A tryptophan on a strand of the BMC-shell protein BMC-H, from Verrucomicrobiota, marks a site that also takes in the face of a neighboring helix. An 85-residue minibinder lays its first and third helices across it.

The target sequence: MIECKGLISLMEASDTALKSADVKMSGWTKIGAGYVTGFFLGDVAAVKAGIEAGADAGNKIGEVIAVQVIPRPHDDLSQLGSWIN

The starting binder: SLIARLVARSFDVMFNDLISMLQVQAGISERDARRYARAMIERARKRYRREMRGASDAEAEDILTEVLYEEDQETLREVREELAQ

Folding the sequences together gives this model.
């Protein structure tokens, strides 16, 4: 996921993420006070690469507040250390 | 102006994201998702222009966010209602 202050940053982040990695946008929502969050699907490596590139792009025109990669539950147990690092 | 260009770009990016999101969220074909996305973006642009009358550039991103959020919720309801029939 990518959390931004404002939709313009989120749209820039999303465009770059989708162009940089094999990911899809699965949804987005308002979370209050002008903050928005976008959700992305793909394997863990693709999502990490896309979110990193997207956050860089979003920060150039606005403010990216947070990024997070959440592996599938079974992958969490086996791969937790690899994406934390 | 810069904000007007960023808003226009955000509509273009949202259009492409909607096609993906509708396929993921509702399981409809790309052709149907594109049809719903085009209709939604057309309504959102008209509503955005209407609500920007008398508003400043400082309000543009908030107006964009509210317009797209509400129209996205409306479109998703329409798609899900049609599938339930």

Every structure and outcome here comes from computer prediction, and none from experiment.

At the start, the binder's first helix runs over target Ile8, Met11 and the strand from Met25 to Trp28. Its third helix covers target Leu7, Trp28 and Lys30. Each mutant is made from the running best and compared with it.

With L6G+M14L, predicted binding is weaker than at the start. In the binder's first helix, Gly6 only grazes target Ile8, where leucine packed, and Leu14 keeps target Met11 but loses Trp28. Both edits shorten a nonpolar side chain, which probably outweighs the contacts gained elsewhere.

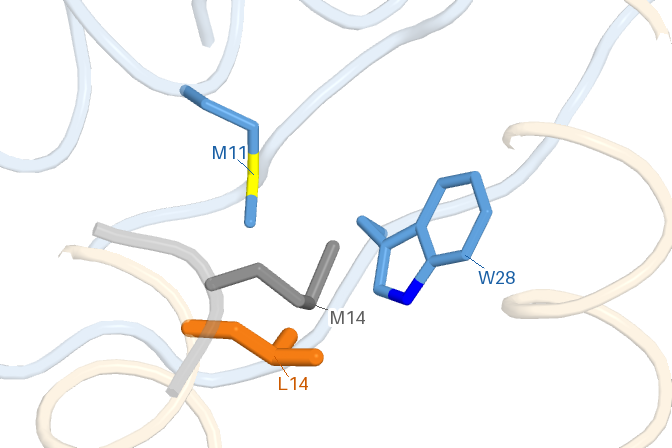
M14L beside target Met11 and Trp28, with the old side chain gray, the new one orange and target residues blue. These views use one predicted model apiece and draw its polar contacts as dashes; the text follows the consensus of the predictions, so the two can differ.

V13A+D72T strengthens predicted binding and becomes the running best. Binder Ala13 keeps target Met11 and releases Asp15, while Thr72, like the aspartate before it, hardly reaches target Trp28. Binder Arg9 loses its salt bridge to target Asp15, but binder Met21 gains a backbone hydrogen bond with target Met25, and nearby packing grows. The first helix may be settling closer to the strand.

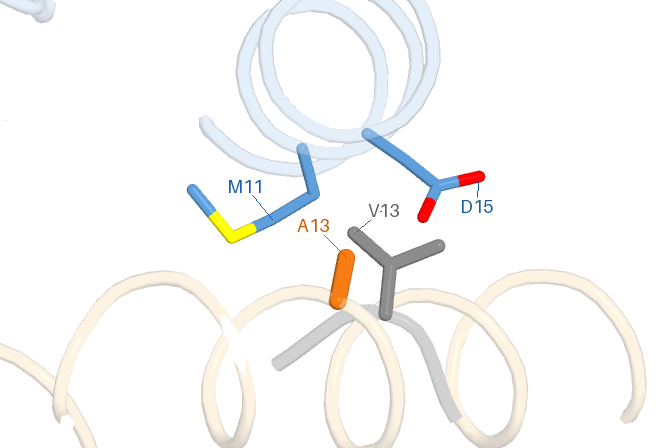
V13A beside target Met11 and Asp15.

Predicted binding is far weaker for A13W+Q25L+Y69F. The binder cannot be placed reliably, so its new contacts are unknown. Tryptophan may crowd target Met11, where alanine sat, and leucine cannot make glutamine's hydrogen bond to the backbone of target Ser26. Y69F removes a hydroxyl from the ring that lay against target Trp28 and Lys30.

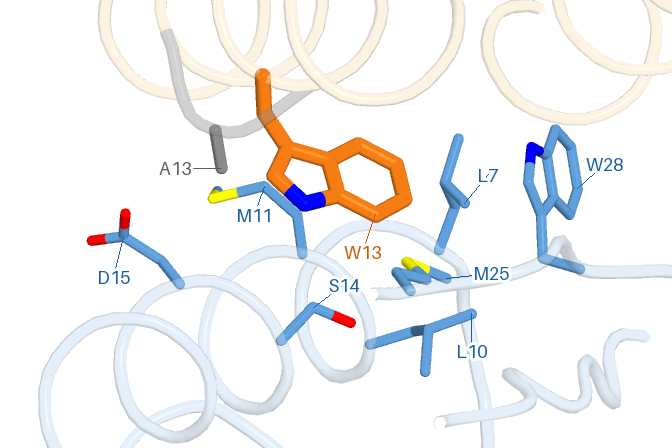
A13W among target Met11, Ser14, Asp15 and Trp28.

S10M+M14W+E61F makes predicted binding much weaker, again with no dependable arrangement. The edits enlarge two side chains facing target Met11 and remove the glutamate that hydrogen-bonds to the backbone of target Leu7 and Ile8. Crowding and the loss of that anchor are both plausible causes.

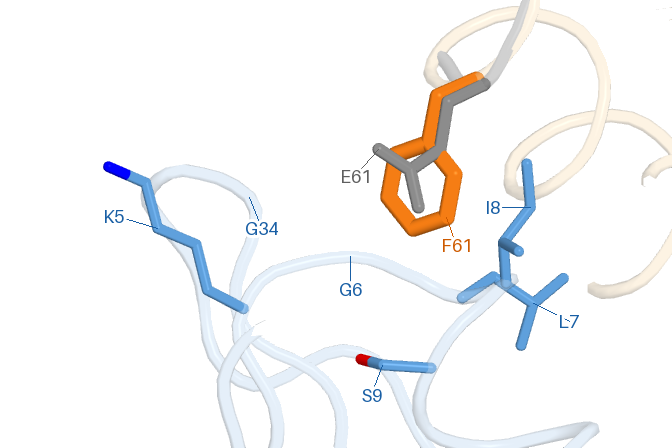
E61F, laid onto the earlier pose, near target Gly6, Leu7 and Ile8.

For N16R+Q25R, predicted binding is far weaker. Binder Asn16 had no steady partner, and Gln25 bonded to the backbone of target Ser26. The mutant's placement is uncertain, and the old contacts do not explain so large a loss.

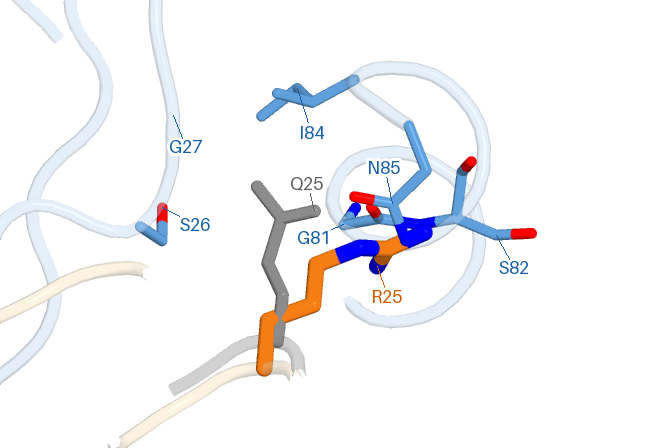
Q25R, laid onto the earlier pose, near target Ser26, Gly27 and Ile84.

D17L+L76Y leaves predicted binding about the same and is not kept. Binder Leu17 trades aspartate's hydrogen bond to target Ser14 for broader packing across Met11, Ser14, Leu18 and Met25. Binder Tyr76 reaches target Trp83, where leucine had no steady contact. The added packing may just offset the lost bond.

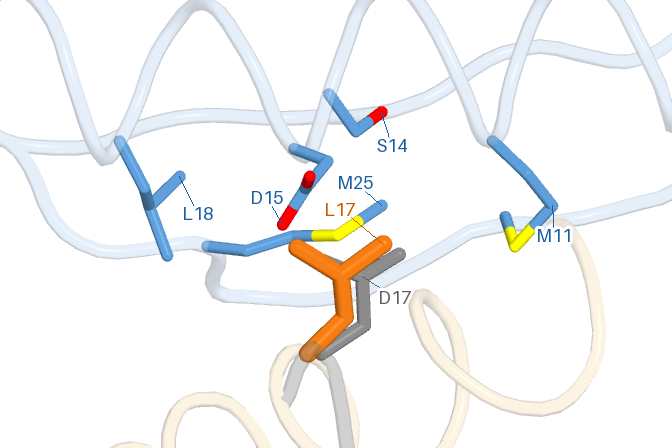
D17L among target Met11, Ser14, Leu18 and Met25.

Much weaker predicted binding follows M21V+Q73L, and no reliable pose emerges. Binder Met21 lay along the target strand from Met25 to Trp28, whereas Gln73 only brushed the target's C-terminus. Short, branched valine is thus the likelier cause, though it is not tested alone.

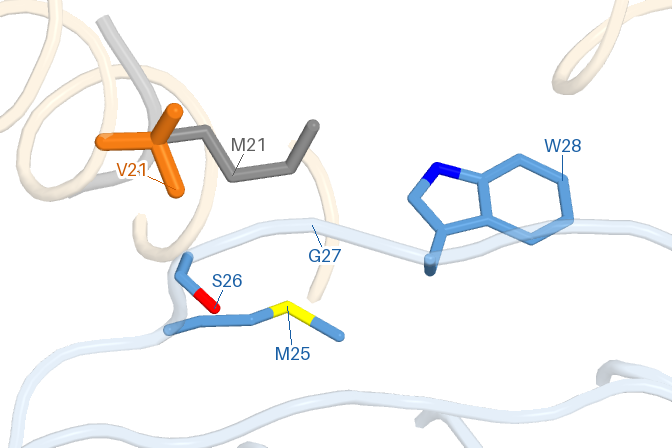
M21V, laid onto the earlier pose, along target Met25 to Trp28.

D17E+V24A+E66F+L68F greatly weakens predicted binding. Binder Glu17 packs more broadly than aspartate and bonds to the backbone of target Asp15, while binder Phe68 adds target Met11. However, Ala24 nearly lets go of target Lys24 and Ser26, and Phe66 forfeits the salt bridge to target Lys30. Those losses, or a charge pushed among nonpolar residues, may dominate.

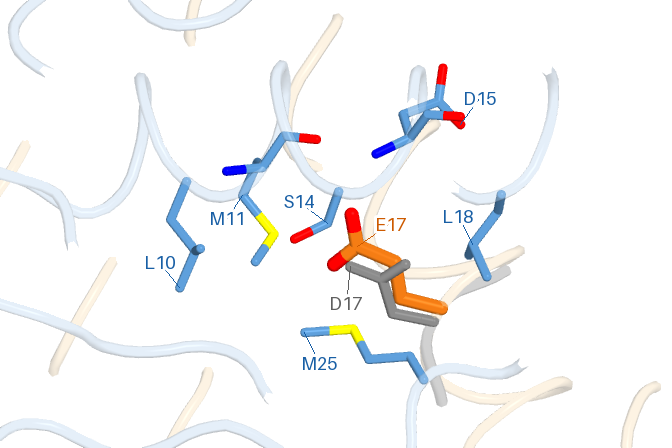
D17E among target Met11, Ser14, Asp15, Leu18 and Met25.

With L6S+S20E, predicted binding is far weaker. Binder Ser6 still meets target Ile8. Binder Glu20 forms a salt bridge with target Lys24 in place of serine's packing and backbone hydrogen bond at target Met25, and the binder shifts. The ion pair may draw the helix out of register.

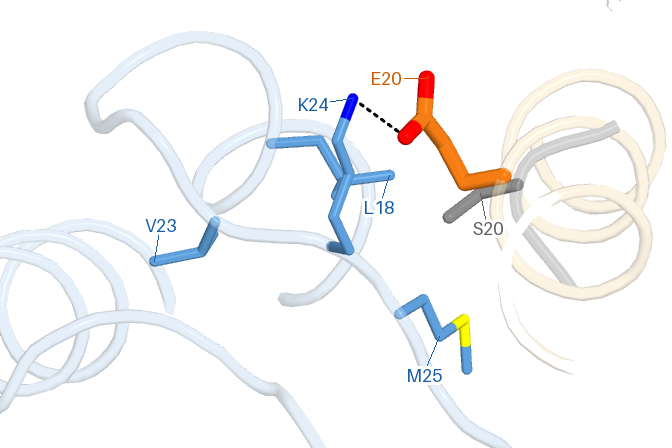
S20E beside target Lys24 and Met25.

Predicted binding is stronger with N16R+D17L+L68F+E71Q, and all four edits carry forward. Binder Arg16 gains a salt bridge to target Asp15, despite the like charge of Lys19 nearby. Leu17 again spreads over target Met11, Ser14, Leu18 and Met25, and Phe68 touches target Met11 as well as Leu7 and Trp28. Binder Gln71 has no steady partner, while Thr72 now hydrogen-bonds to target Trp28. Covering Met11 from both helices may help, but no single edit can be credited.

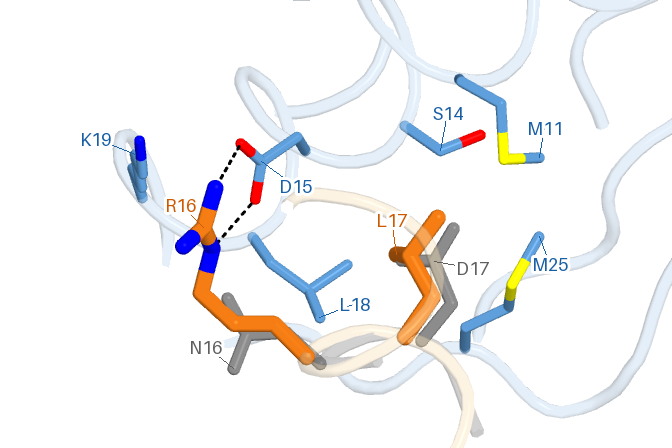
D17L and N16R with target Met11, Asp15, Leu18, Lys19 and Met25.

L6M+R16E weakens predicted binding. Binder Met6 rests on target Ile8 as leucine did, but Glu16 loses the salt bridge to target Asp15 and finds no replacement. Reversing the charge beside an aspartate is the likelier cost.

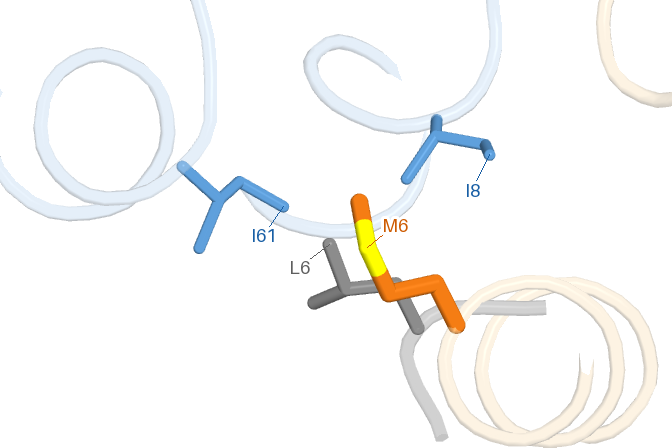
L6M beside target Ile8 and Ile61.

R9V+R16H+L64Y gives far weaker predicted binding. The first helix loses its salt bridges to target Glu12 and Asp15. Binder Tyr64 reaches target Ile8 as well as Leu7, but hydrogen bonds from binder Met21 and Thr72 disappear. Lost charge pairing probably matters, and the larger ring may also disturb the fit.

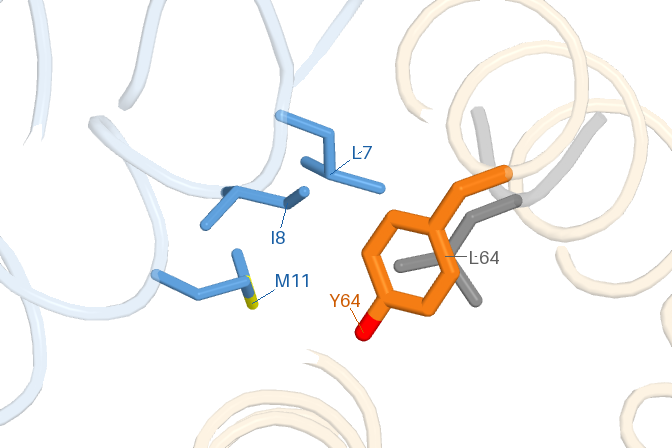
L64Y beside target Leu7, Ile8 and Met11.

For R9K+L17A+S20A+E66W, predicted binding is much weaker. Binder Lys9 preserves the salt bridge to target Glu12, but Ala17 retains only target Met25 from leucine's patch. Ala20 touches target Lys24 instead of bonding to the strand, and Trp66 lies against target Lys30 without pairing its charge. These losses plausibly add up.

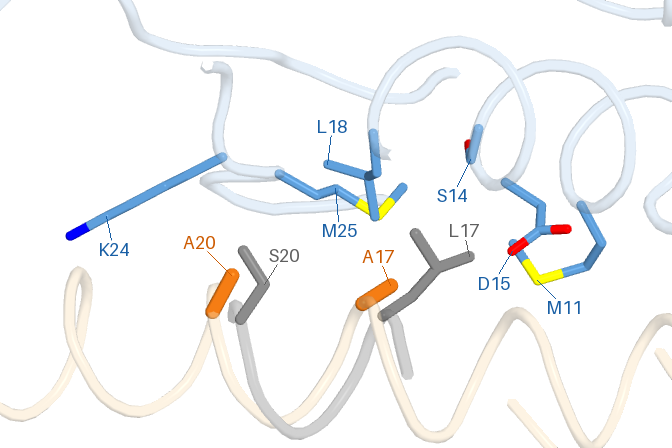
L17A and S20A with target Met11, Leu18, Lys24 and Met25.

S10D+A13Q+F68A weakens predicted binding sharply. Binder Asp10 adds contact with target Ile8, and Gln13 a hydrogen bond to target Glu12. Yet Ala68 loses target Leu7 and Met11, and binder Met14 and Thr72 part from target Trp28. The new polar side chains apparently cannot make up for a hollowed nonpolar core.

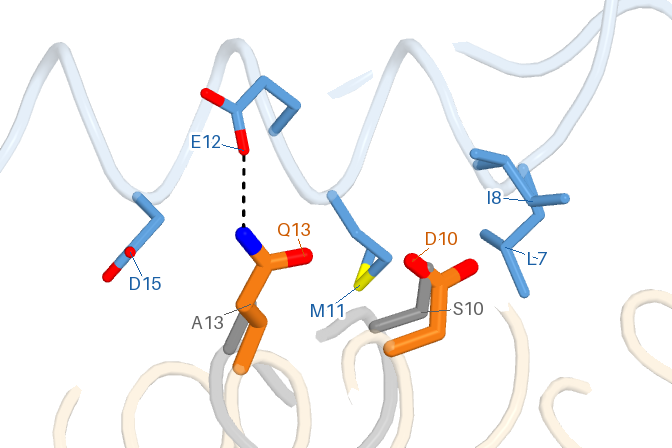
A13Q and S10D with target Ile8, Met11, Glu12 and Asp15.

Predicted binding is far weaker with A13T+E66D. Binder Thr13 touches target Met11 and Asp15, as alanine does in the running best. Asp66 keeps the salt bridge to target Lys30 but no longer packs against it, and binder Phe68 loses target Met11. These modest changes hint at a tight fit without fully explaining the drop.

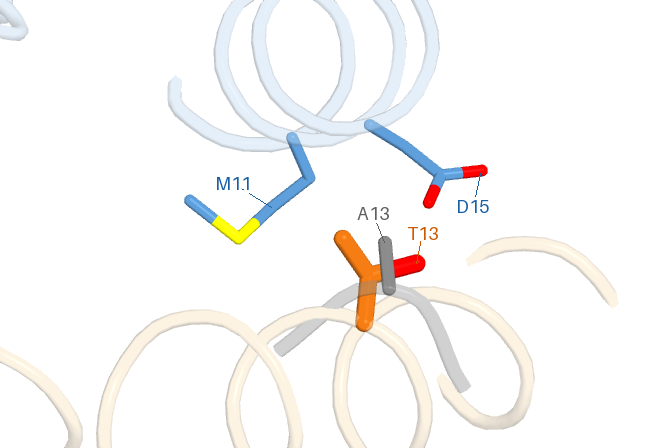
A13T beside target Met11 and Asp15.

L17I+T65E+Y69M yields weaker predicted binding. Binder Ile17 misses target Leu18, perhaps because it branches nearer the backbone. Glu65 adds target Leu7, while Met69 keeps target Trp28 but loses Lys30. The salt bridge of binder Glu66 and the hydrogen bond of Thr72 also vanish, so either helix could be responsible.

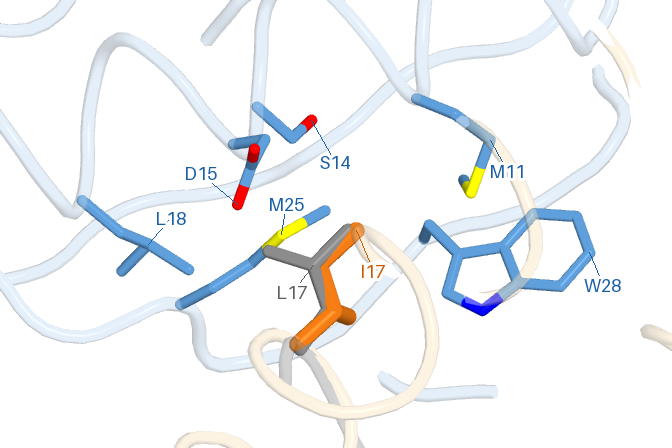
L17I among target Met11, Ser14, Leu18 and Met25.

With I3M+Q25R+L76Y, predicted binding is stronger, and the mutant becomes the running best. Binder Met3 reaches target Ile8, where isoleucine had no steady contact, which may explain the gain. Arg25 keeps the bond to the backbone of target Ser26 but loses Ile84, and Tyr76 only skims target Gly27. The binder now carries both arginines of N16R+Q25R, so their effect evidently depends on the surrounding sequence.

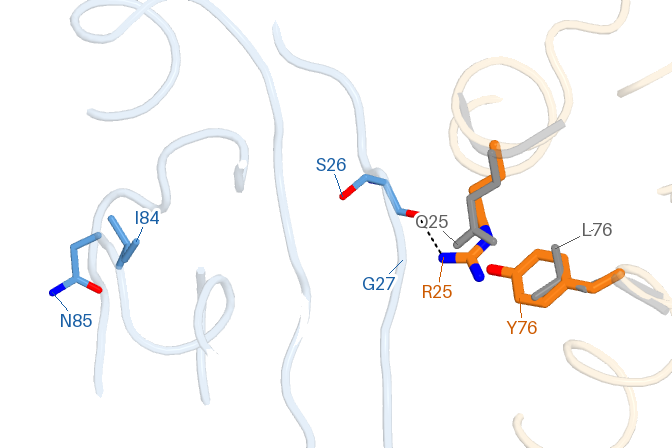
Q25R and L76Y near target Ser26, Gly27, Ile84 and Asn85.

R16F+E61L+E66L makes predicted binding far weaker. Binder Phe16 exchanges the salt bridge to target Asp15 for contact with Leu18 and Lys19. Leu61 still packs but cannot bond to the backbone of target Leu7 and Ile8, and Leu66 scarcely meets target Lys30. Binder Met3 also leaves target Ile8. Nonpolar contact seems a poor substitute for these polar links.

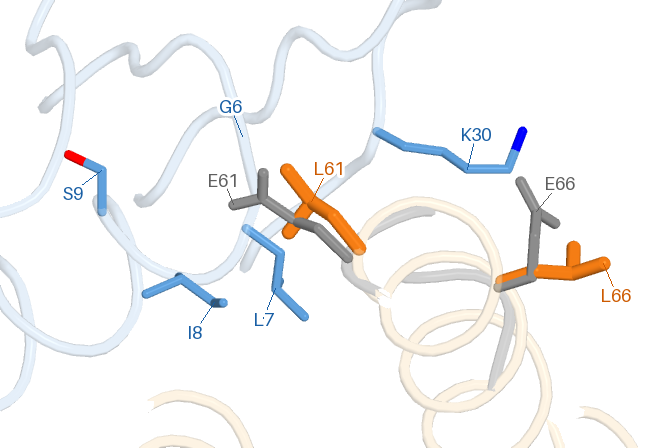
E61L and E66L with target Gly6, Leu7, Ile8 and Lys30.

The best design overall carries I3M+V13A+N16R+D17L+Q25R+L68F+E71Q+D72T+L76Y, and its predicted binding is far stronger than that of the start.

Its sequence: SLMARLVARSFDAMFRLLISMLQVRAGISERDARRYARAMIERARKRYRREMRGASDAEAEDILTEVFYEQTQETYREVREELAQ

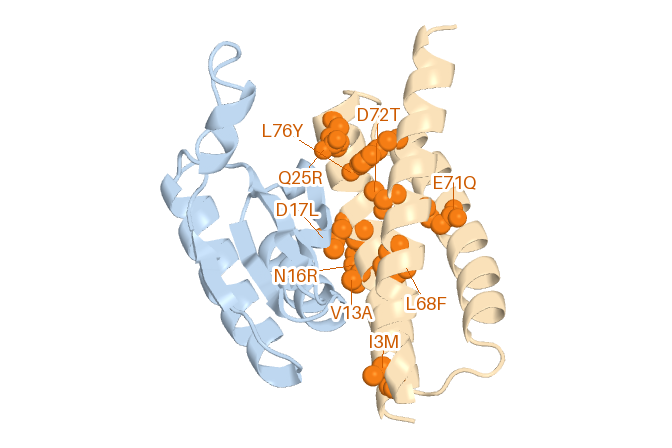
The final complex, with the target pale blue, the binder pale orange and side chains that differ from the start as orange spheres.

Because edits always come in groups, the preferences of single positions are inferences. The predictions favor a nonpolar core in which binder Met14, Leu17, Met21, Leu64, Phe68 and Tyr69 cover target Leu7, Met11, Leu18, Met25 and Trp28, extended by binder Met3 and Leu6 over target Ile8. They favor small side chains at binder positions 10 and 13, directly against target Met11.

Around that core, they favor matched polar partners. Binder Ser20, Arg25 and Glu61 hydrogen-bond to the target backbone, and Thr72 to target Trp28. Binder Arg9, Arg16 and Glu66 pair with target Glu12, Asp15 and Lys30, respectively. The changes to avoid, by these predictions, are enlarging binder Ala13, shrinking the core side chains, and giving up backbone hydrogen bonds or these salt bridges for extra nonpolar surface.